# Mutating a nanobody against monomethylamine corrinoid protein 1

The nanobody covered a mostly helical surface on the B12-binding N-terminal domain of monomethylamine corrinoid protein 1 from Methanosarcina acetivorans. Methionine, phenylalanine and aliphatic side chains made this surface largely hydrophobic, with polar and charged residues among them.

Target sequence: MANQEIFDKLTNAIATQNVAGCAQLAQEALDAGISPLDIITKGLSPGMKIIGDKFEAAEVFLPQIMMSAKAMEAAMKVLTPELEKTKVEGE

Starting nanobody: EVQLVESGGGLVQAGGSLRLFCAASGFTFSDYVMAWLRQAPGKRREWVAYIKTNGNTQYADSVRDRFTISRDNAKNTVSLQMNSLKPEDTAIYFCAALTIYGLGRRDIYGFSLHWGQGTQVTVSS

Modelled complex:
Amino acid sequence: MANQEIFDKLTNAIATQNVAGCAQLAQEALDAGISPLDIITKGLSPGMKIIGDKFEAAEVFLPQIMMSAKAMEAAMKVLTPELEKTKVEGE
Amino acid sequence: EVQLVESGGGLVQAGGSLRLFCAASGFTFSDYVMAWLRQAPGKRREWVAYIKTNGNTQYADSVRDRFTISRDNAKNTVSLQMNSLKPEDTAIYFCAALTIYGLGRRDIYGFSLHWGQGTQVTVSS
Repeated sequence: MANQEIFDKLTNAIATQNVAGCAQLAQEALDAGISPLDIITKGLSPGMKIIGDKFEAAEVFLPQIMMSAKAMEAAMKVLTPELEKTKVEGE
Repeated sequence: EVQLVESGGGLVQAGGSLRLFCAASGFTFSDYVMAWLRQAPGKRREWVAYIKTNGNTQYADSVRDRFTISRDNAKNTVSLQMNSLKPEDTAIYFCAALTIYGLGRRDIYGFSLHWGQGTQVTVSS
């Protein structure tokens, strides 16, 4: 339940192009003990699907989808070091 | 490997027309949104027109009714017909191909955007 709230916030941050907020939420999710992979697959990726569906429906245009991608990239900068730690356990 | 090769640029007088072409290879063309963007001297790169996988088109307000984007999925080409050209249309024009999230991607996503080298369009007054 608490993790789903964080995932929903991440999803919304992507879908609304909140670049700095998305990076902050990714860090908050890590601090809460959520795995980087779950943050990506349950929070971030659903947001990219929402914006992509809106793009196909002509509800948003190219600048919006590019800014959502920047929000994703900002979150990935936070998550990538933690993915490397998780992958190489015992370092 | 993905390649986008633009052609058809050149020097033209104001009021004239040009047709740009972009030949694409290295990907399943029909799965990609195709776009034209441009970068004028001293300005940021801006989108001009795009054509979706379903054929629907969108245009920047500055070129609406003057420019027409089209695609030929059989030849893997996208083109931009530019009419009533103005000096303000002077720019390097880039062909771009993008997938939106969930098209041909795995569980960890970002959208993919590929660029050509660009073709110069110069409109003299």

Residues are numbered sequentially along each chain, not by an antibody scheme. At the start, the nanobody's CDR1 and CDR2 loops gathered around target F55, F61 and L62, while CDR3 reached from target I40 and S45 across M48 to I65, M66 and A69.

All structures and changes in binding described here were computed from predicted interfaces, not measured. Each design was made from, and compared with, the best one so far, called the baseline. Mutations are always in the binder.

## Design 1: T53S/Q58Y

In CDR2, T53 had no steady target contact, and Q58 lay against target F61. The double mutant scored above the starting nanobody and became the baseline. S53 was also free of steady contact, Y58 remained on F61, and binder I108 lost target I40. Pairing two aromatic rings may have helped, although the mutations were not separated.

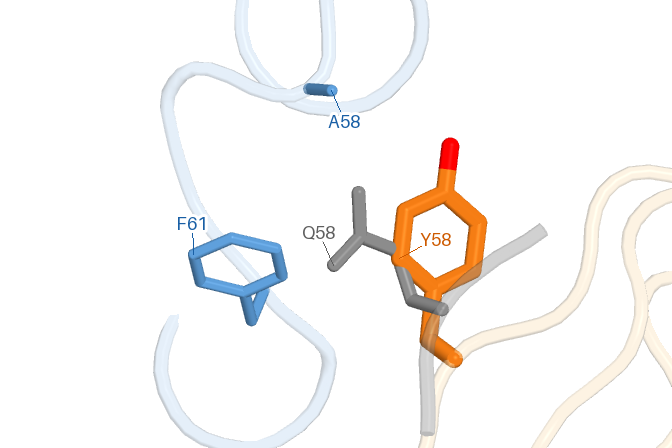
Q58Y beside target A58 and F61, with the old side chain gray, the new one orange and target residues blue. Dashes in these pictures mark polar contacts in a single prediction; the description keeps to bonds found in a majority of the models.

## Design 2: V33T

V33 in CDR1 rested on target F55. With threonine, predicted affinity was essentially unchanged, and the mutation was not kept. T33 held the same contact, while binder A35 gained target L62 and binder L98 gained F55. Threonine is branched like valine, which probably let it fill the same space.

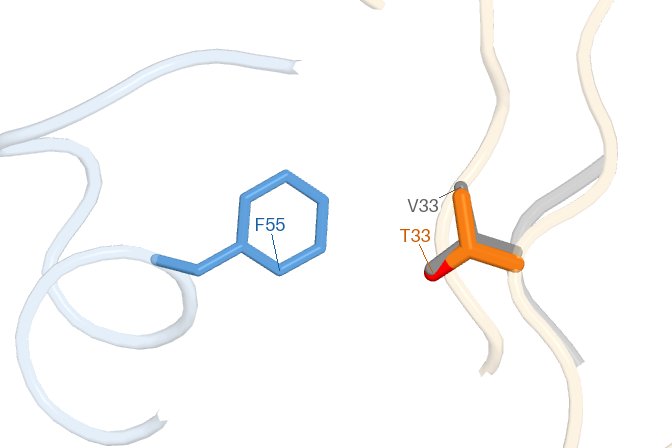
V33T beside target F55.

## Design 3: Y58N/I108A/G110L

Y58 contacted target F61; in CDR3, I108 leaned on target T41 and G110 grazed target M48. Predicted affinity fell, so the baseline stood. N58 still met F61, but A108 only brushed T41 and S45, and L110 had no steady partner. Binder I100 and L113 lost target I65 and M66, respectively. The smaller side chains at 58 and 108 may have buried less surface.

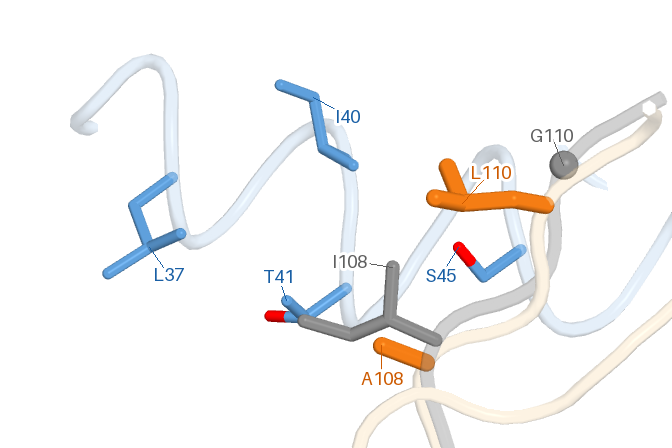
I108A and G110L with target L37, I40, T41 and S45.

## Design 4: V33T/G110L/F111H

V33 sat on target F55, G110 grazed target M48, and F111 in CDR3 covered target M48 and A69. The modelled interaction got stronger, and all three mutations were carried forward. T33 kept F55, and L110 lightly touched target M72. H111 retained M48 and A69, extended to target M72 and E73, and hydrogen-bonded to E73.

Histidine offers a flat ring with polar nitrogens, which suits a hydrophobic patch bordered by a carboxylate. It was the likeliest contributor, though it was not tested alone.

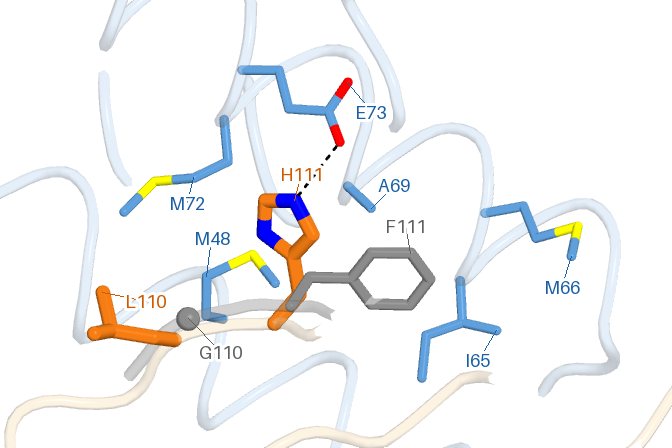
F111H and G110L with target M48, A69, M72 and E73.

## Design 5: Y109W/H111K

Y109 in CDR3 lay along target M48 and K49, with its backbone hydrogen-bonded to target S45. H111 occupied the patch beside target E73. Predicted affinity fell sharply, and both mutations were discarded. The binder could not be placed reliably, leaving no contacts to interpret. Tryptophan may have been too bulky, or flexible lysine a poor substitute for a ring.

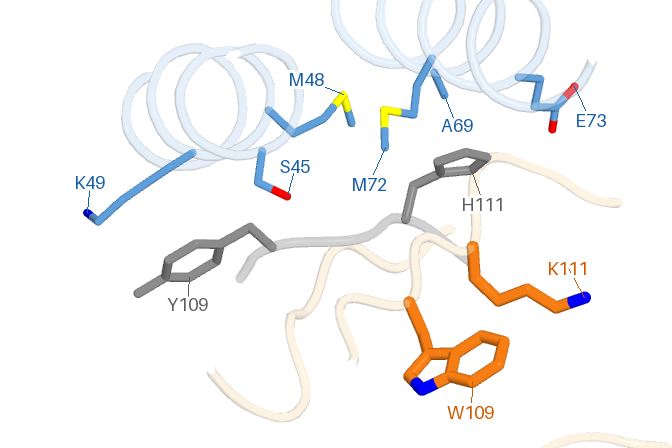
H111K and Y109W with target S45, M48, K49 and E73.

## Design 6: L113K

L113, late in CDR3, made only glancing contact with target M66. Lysine there scored far below the baseline and was rejected. No dependable binding geometry emerged. So light a contact does not explain so large a loss, although a charge near this hydrophobic surface could be costly to bury.

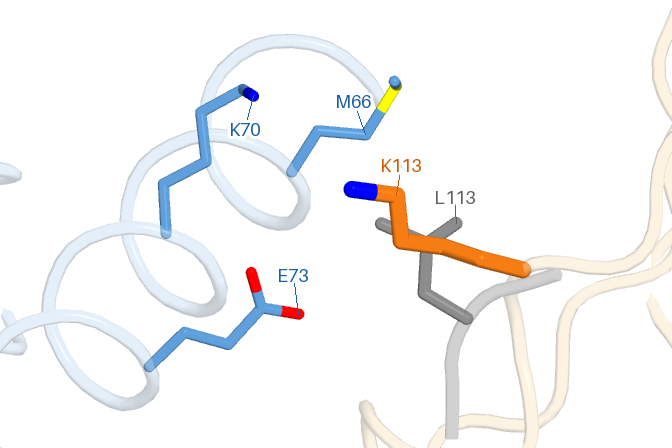
L113K with target M66, K70 and E73.

## Design 7: T33L/Y109Q/L113Y

T33 touched target F55, Y109 engaged target S45, M48 and K49, and L113 skimmed target M66. The combination was computed to be highly unfavorable and was dropped. The binder's placement became uncertain. Crowding at 33 or 113 and loss of the ring at 109 were all possible causes.

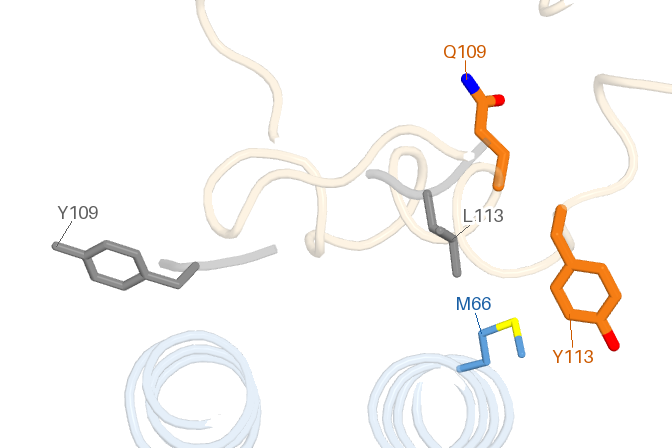
Y109Q and L113Y near target M66, with the earlier binder superimposed on the new model.

## Design 8: G102L

G102 in CDR3 had no steady contact with the target. Predicted affinity rose with leucine, and the mutation joined the baseline. L102 had no steady partner either, so contacts do not explain the gain. Replacing a flexible glycine may have restricted the loop to a more suitable shape.

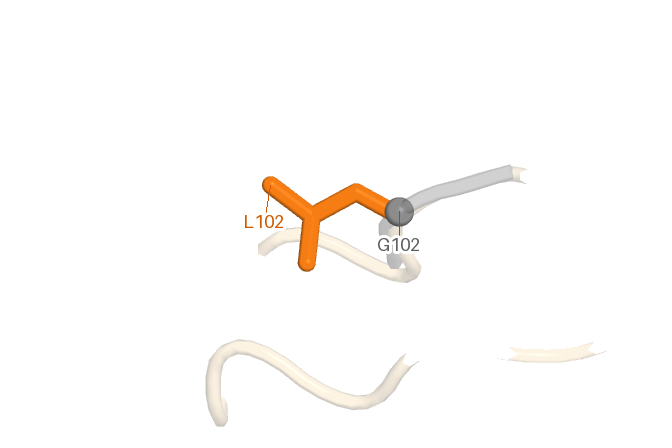
G102L, with no target residue close enough to be drawn.

## Design 9: L98F/H111F

L98, at the base of CDR3, met target I65, while H111 contacted target M48, A69, M72 and E73. The modelled interaction got much weaker, and the baseline was retained. F98 reached target F55 as well as I65. F111 lay on M48, I65, S68 and A69, without the E73 hydrogen bond. Binder T33 lost F55, and binder Y50 lost target F61 and its hydrogen bond to the target L62 backbone. Either the missing polar ring or crowding by F98 could have been responsible.

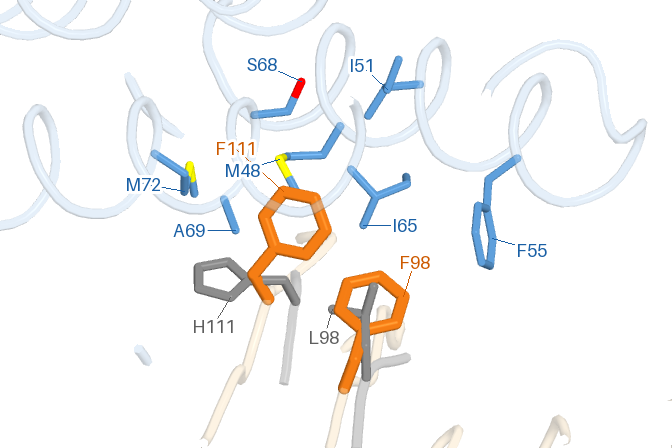
H111F and L98F with target M48, F55, I65, S68 and A69.

## Design 10: I100L

I100 in CDR3 packed against target I65. Its isomer leucine gave a far lower predicted affinity and was not adopted. L100 only grazed target M48 and G52, and the binder shifted: its T33 left target F55, and its framework W47 moved from target P63 to F61. Because size and hydrophobicity were conserved, side-chain shape probably mattered.

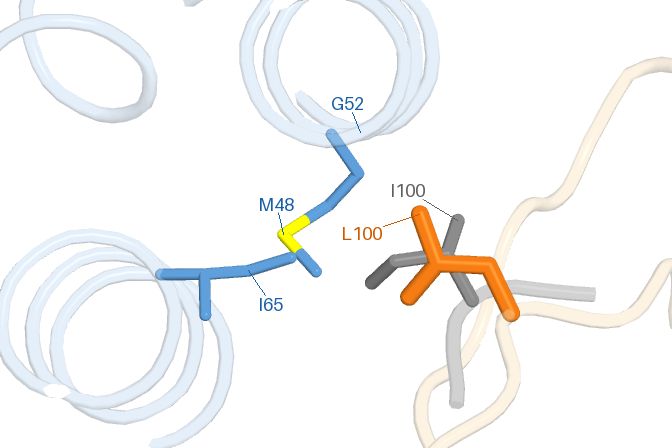
I100L with target M48, G52 and I65.

## Design 11: R105N

R105 in CDR3 lacked a steady target partner. The asparagine variant scored about level with the baseline, which stayed in place. N105 was likewise unengaged, suggesting that the positive charge contributed little.

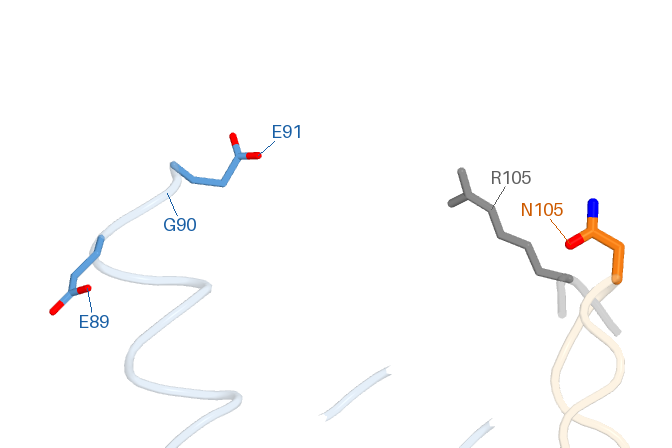
R105N with target E89, G90 and E91.

## Design 12: R106G/Y109D/H111F

Within CDR3, R106 brushed target L37, Y109 engaged target S45, M48 and K49, and H111 hydrogen-bonded to target E73. Predicted affinity fell steeply, and none of the mutations was kept. G106 skimmed target L37 and T41, D109 had no steady contact, and F111 kept M48, A69 and M72 but lost E73. A new salt bridge between binder K52 and target E56 evidently did not compensate. Short, charged aspartate was probably unable to replace tyrosine's packing, though its share of the loss was unresolved.

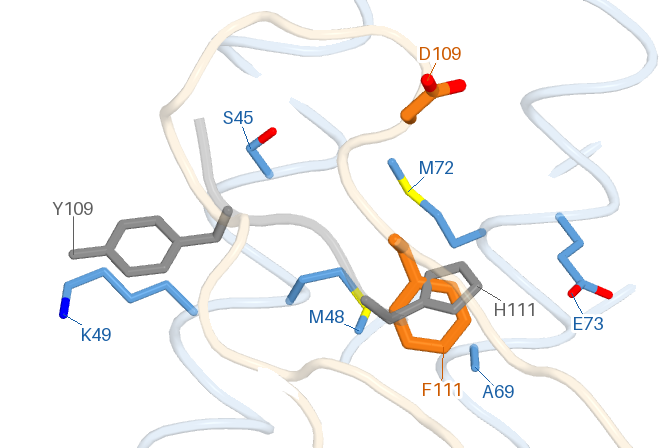
H111F and Y109D with target S45, M48, K49 and E73.

## Design 13: D107H/I108Y/Y109L

These consecutive CDR3 residues lay along the target, D107 lightly on S45, I108 on T41, and Y109 on S45, M48 and K49. Replacing them was computed to be strongly unfavorable, so the baseline held. No reliable arrangement of the complex was found. The new shapes may have disrupted this stretch of loop, but no single mutation could be blamed.

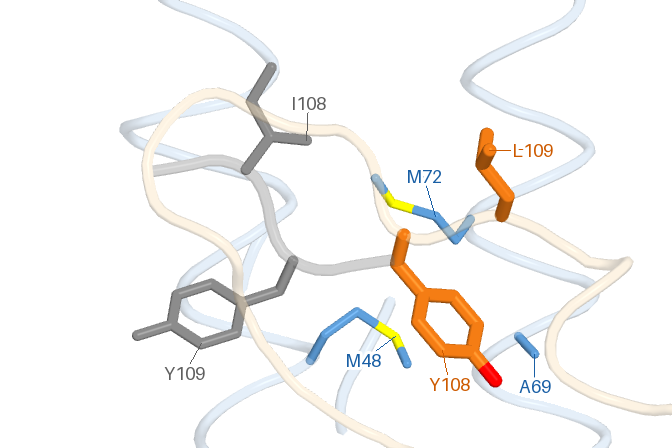
I108Y and Y109L near target M48, A69 and M72, with the earlier binder overlaid on the new model.

## Design 14: Y50F/I100V

Y50 in CDR2 contacted target F55, F61 and L62 and hydrogen-bonded to the L62 backbone; I100 rested on target I65. The pair scored far below the baseline and was set aside. The predicted placement was too uncertain to give contacts. Each mutation removed just one small group, suggesting that the tyrosine hydroxyl, the reach of isoleucine, or both helped seat the binder.

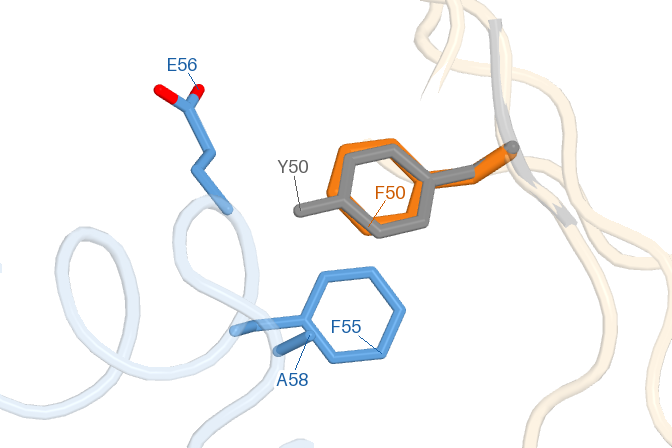
Y50F near target F55, E56 and A58, with the earlier binder superimposed on the new model.

## Design 15: T33Y/I100F/H111F

T33 lay on target F55, I100 on target I65, and H111 on the patch beside target E73. With these substitutions the modelled interaction became far weaker, and they were abandoned. Y33 kept F55 and hydrogen-bonded to target E56, F100 met G52 and I65, and F111 touched M48 and I65. The binder shifted, and its Y50 hydrogen bond moved from the backbone of target L62 to that of F55. The larger rings may have made their contacts at the expense of the overall fit.

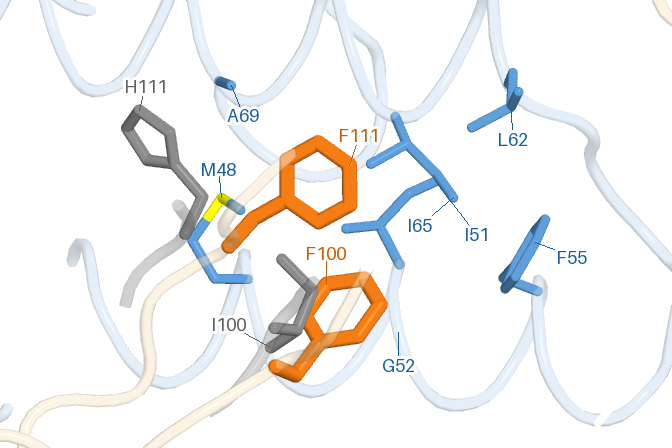
H111F and I100F with target M48, G52, F55, I65 and A69.

## Design 16: L102G/H111F

L102 had no steady contact, whereas H111 engaged target M48, A69, M72 and E73. Restoring both starting residues left predicted affinity much lower, and the baseline remained. G102 found no partner, and F111 settled on M48, I65 and A69, away from M72 and E73. The loss was consistent with the earlier benefit of leucine at 102 and with a role for the histidine hydrogen bond.

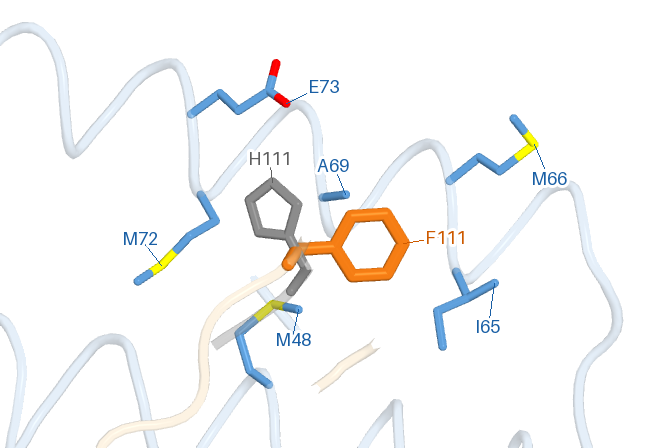
H111F with target M48, I65, A69, M72 and E73.

## Design 17: T33V/S53T/H111F

T33 touched target F55, S53 had no steady partner, and H111 bridged target M48, A69, M72 and E73. These reversions scored below the baseline and were not retained. V33 kept F55, T53 stayed unengaged, and F111 again exchanged M72 and E73 for I65. Since valine and threonine at 33 had earlier scored alike, losing histidine was the most plausible cause, although an indirect effect of position 53 remained possible.

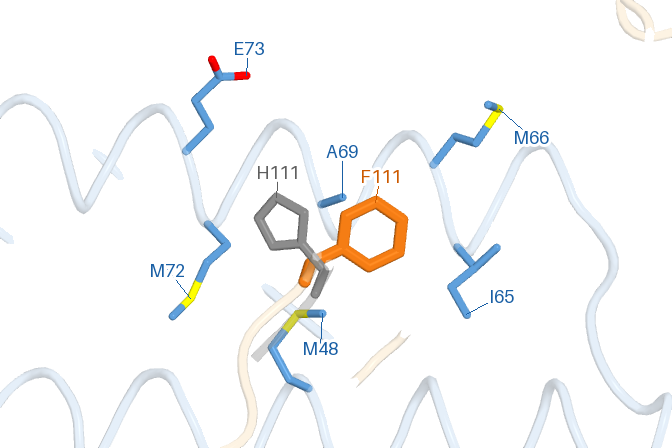
H111F beside target M48, I65, A69, M72 and E73.

## Design 18: Y58N

Y58 lay against target F61. Predicted affinity was slightly lower with asparagine, so tyrosine stayed. N58 still contacted F61, binder I108 gained target I40, and binder Y50 lost its hydrogen bond to the target L62 backbone. The aromatic ring appeared to offer a small advantage, perhaps partly by supporting Y50.

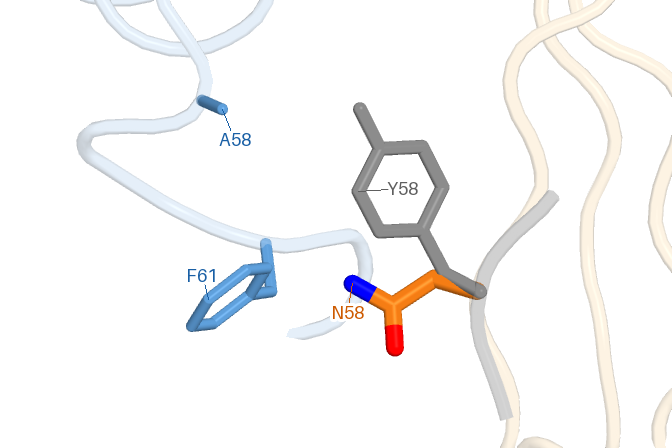
Y58N beside target A58 and F61.

## The final nanobody: V33T/T53S/Q58Y/G102L/G110L/F111H

Design 8 was the best overall. It scored far above the starting nanobody, and its interface was predicted with moderate confidence.

Final sequence: EVQLVESGGGLVQAGGSLRLFCAASGFTFSDYTMAWLRQAPGKRREWVAYIKSNGNTYYADSVRDRFTISRDNAKNTVSLQMNSLKPEDTAIYFCAALTIYLLGRRDIYLHSLHWGQGTQVTVSS

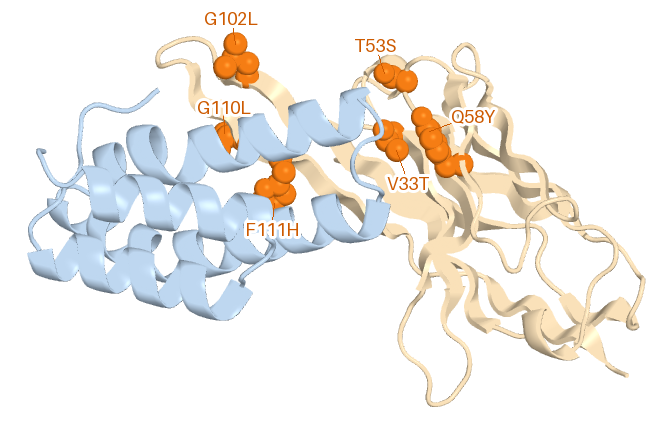
The whole final complex, with the target pale blue, the binder pale orange and side chains that differ from the start as orange spheres.

## What this target wants from a binder

The predictions favored closely fitted hydrophobic packing supported by well-placed hydrogen bonds. Around target F55, F61 and L62, this meant tyrosine at binder position 50, with its hydroxyl on the L62 backbone, and a small branched residue, valine or threonine, at 33. Binder K52 hydrogen-bonded to the F55 backbone, and tyrosine was slightly preferred to asparagine at 58.

Across target P63, I65 and M66, the interface rested on binder framework residues L37, W47 and W115, together with L98 and I100. Isoleucine at 100 was strongly preferred even to leucine. Further along CDR3, the best design kept I108 on target T41, Y109 on target M48 and K49, and H111 where a polar ring could both pack and reach target E73. Support for these three came only from combined mutations. Leucine was favored over glycine at 102 despite having no steady contact.

The predictions argued against lysine at 113, and against combinations that replaced Y109 or H111 or put larger residues at 33, 98 or 100. New local contacts were no guarantee of higher predicted affinity, particularly when the binder shifted or its Y50 lost the target L62 backbone.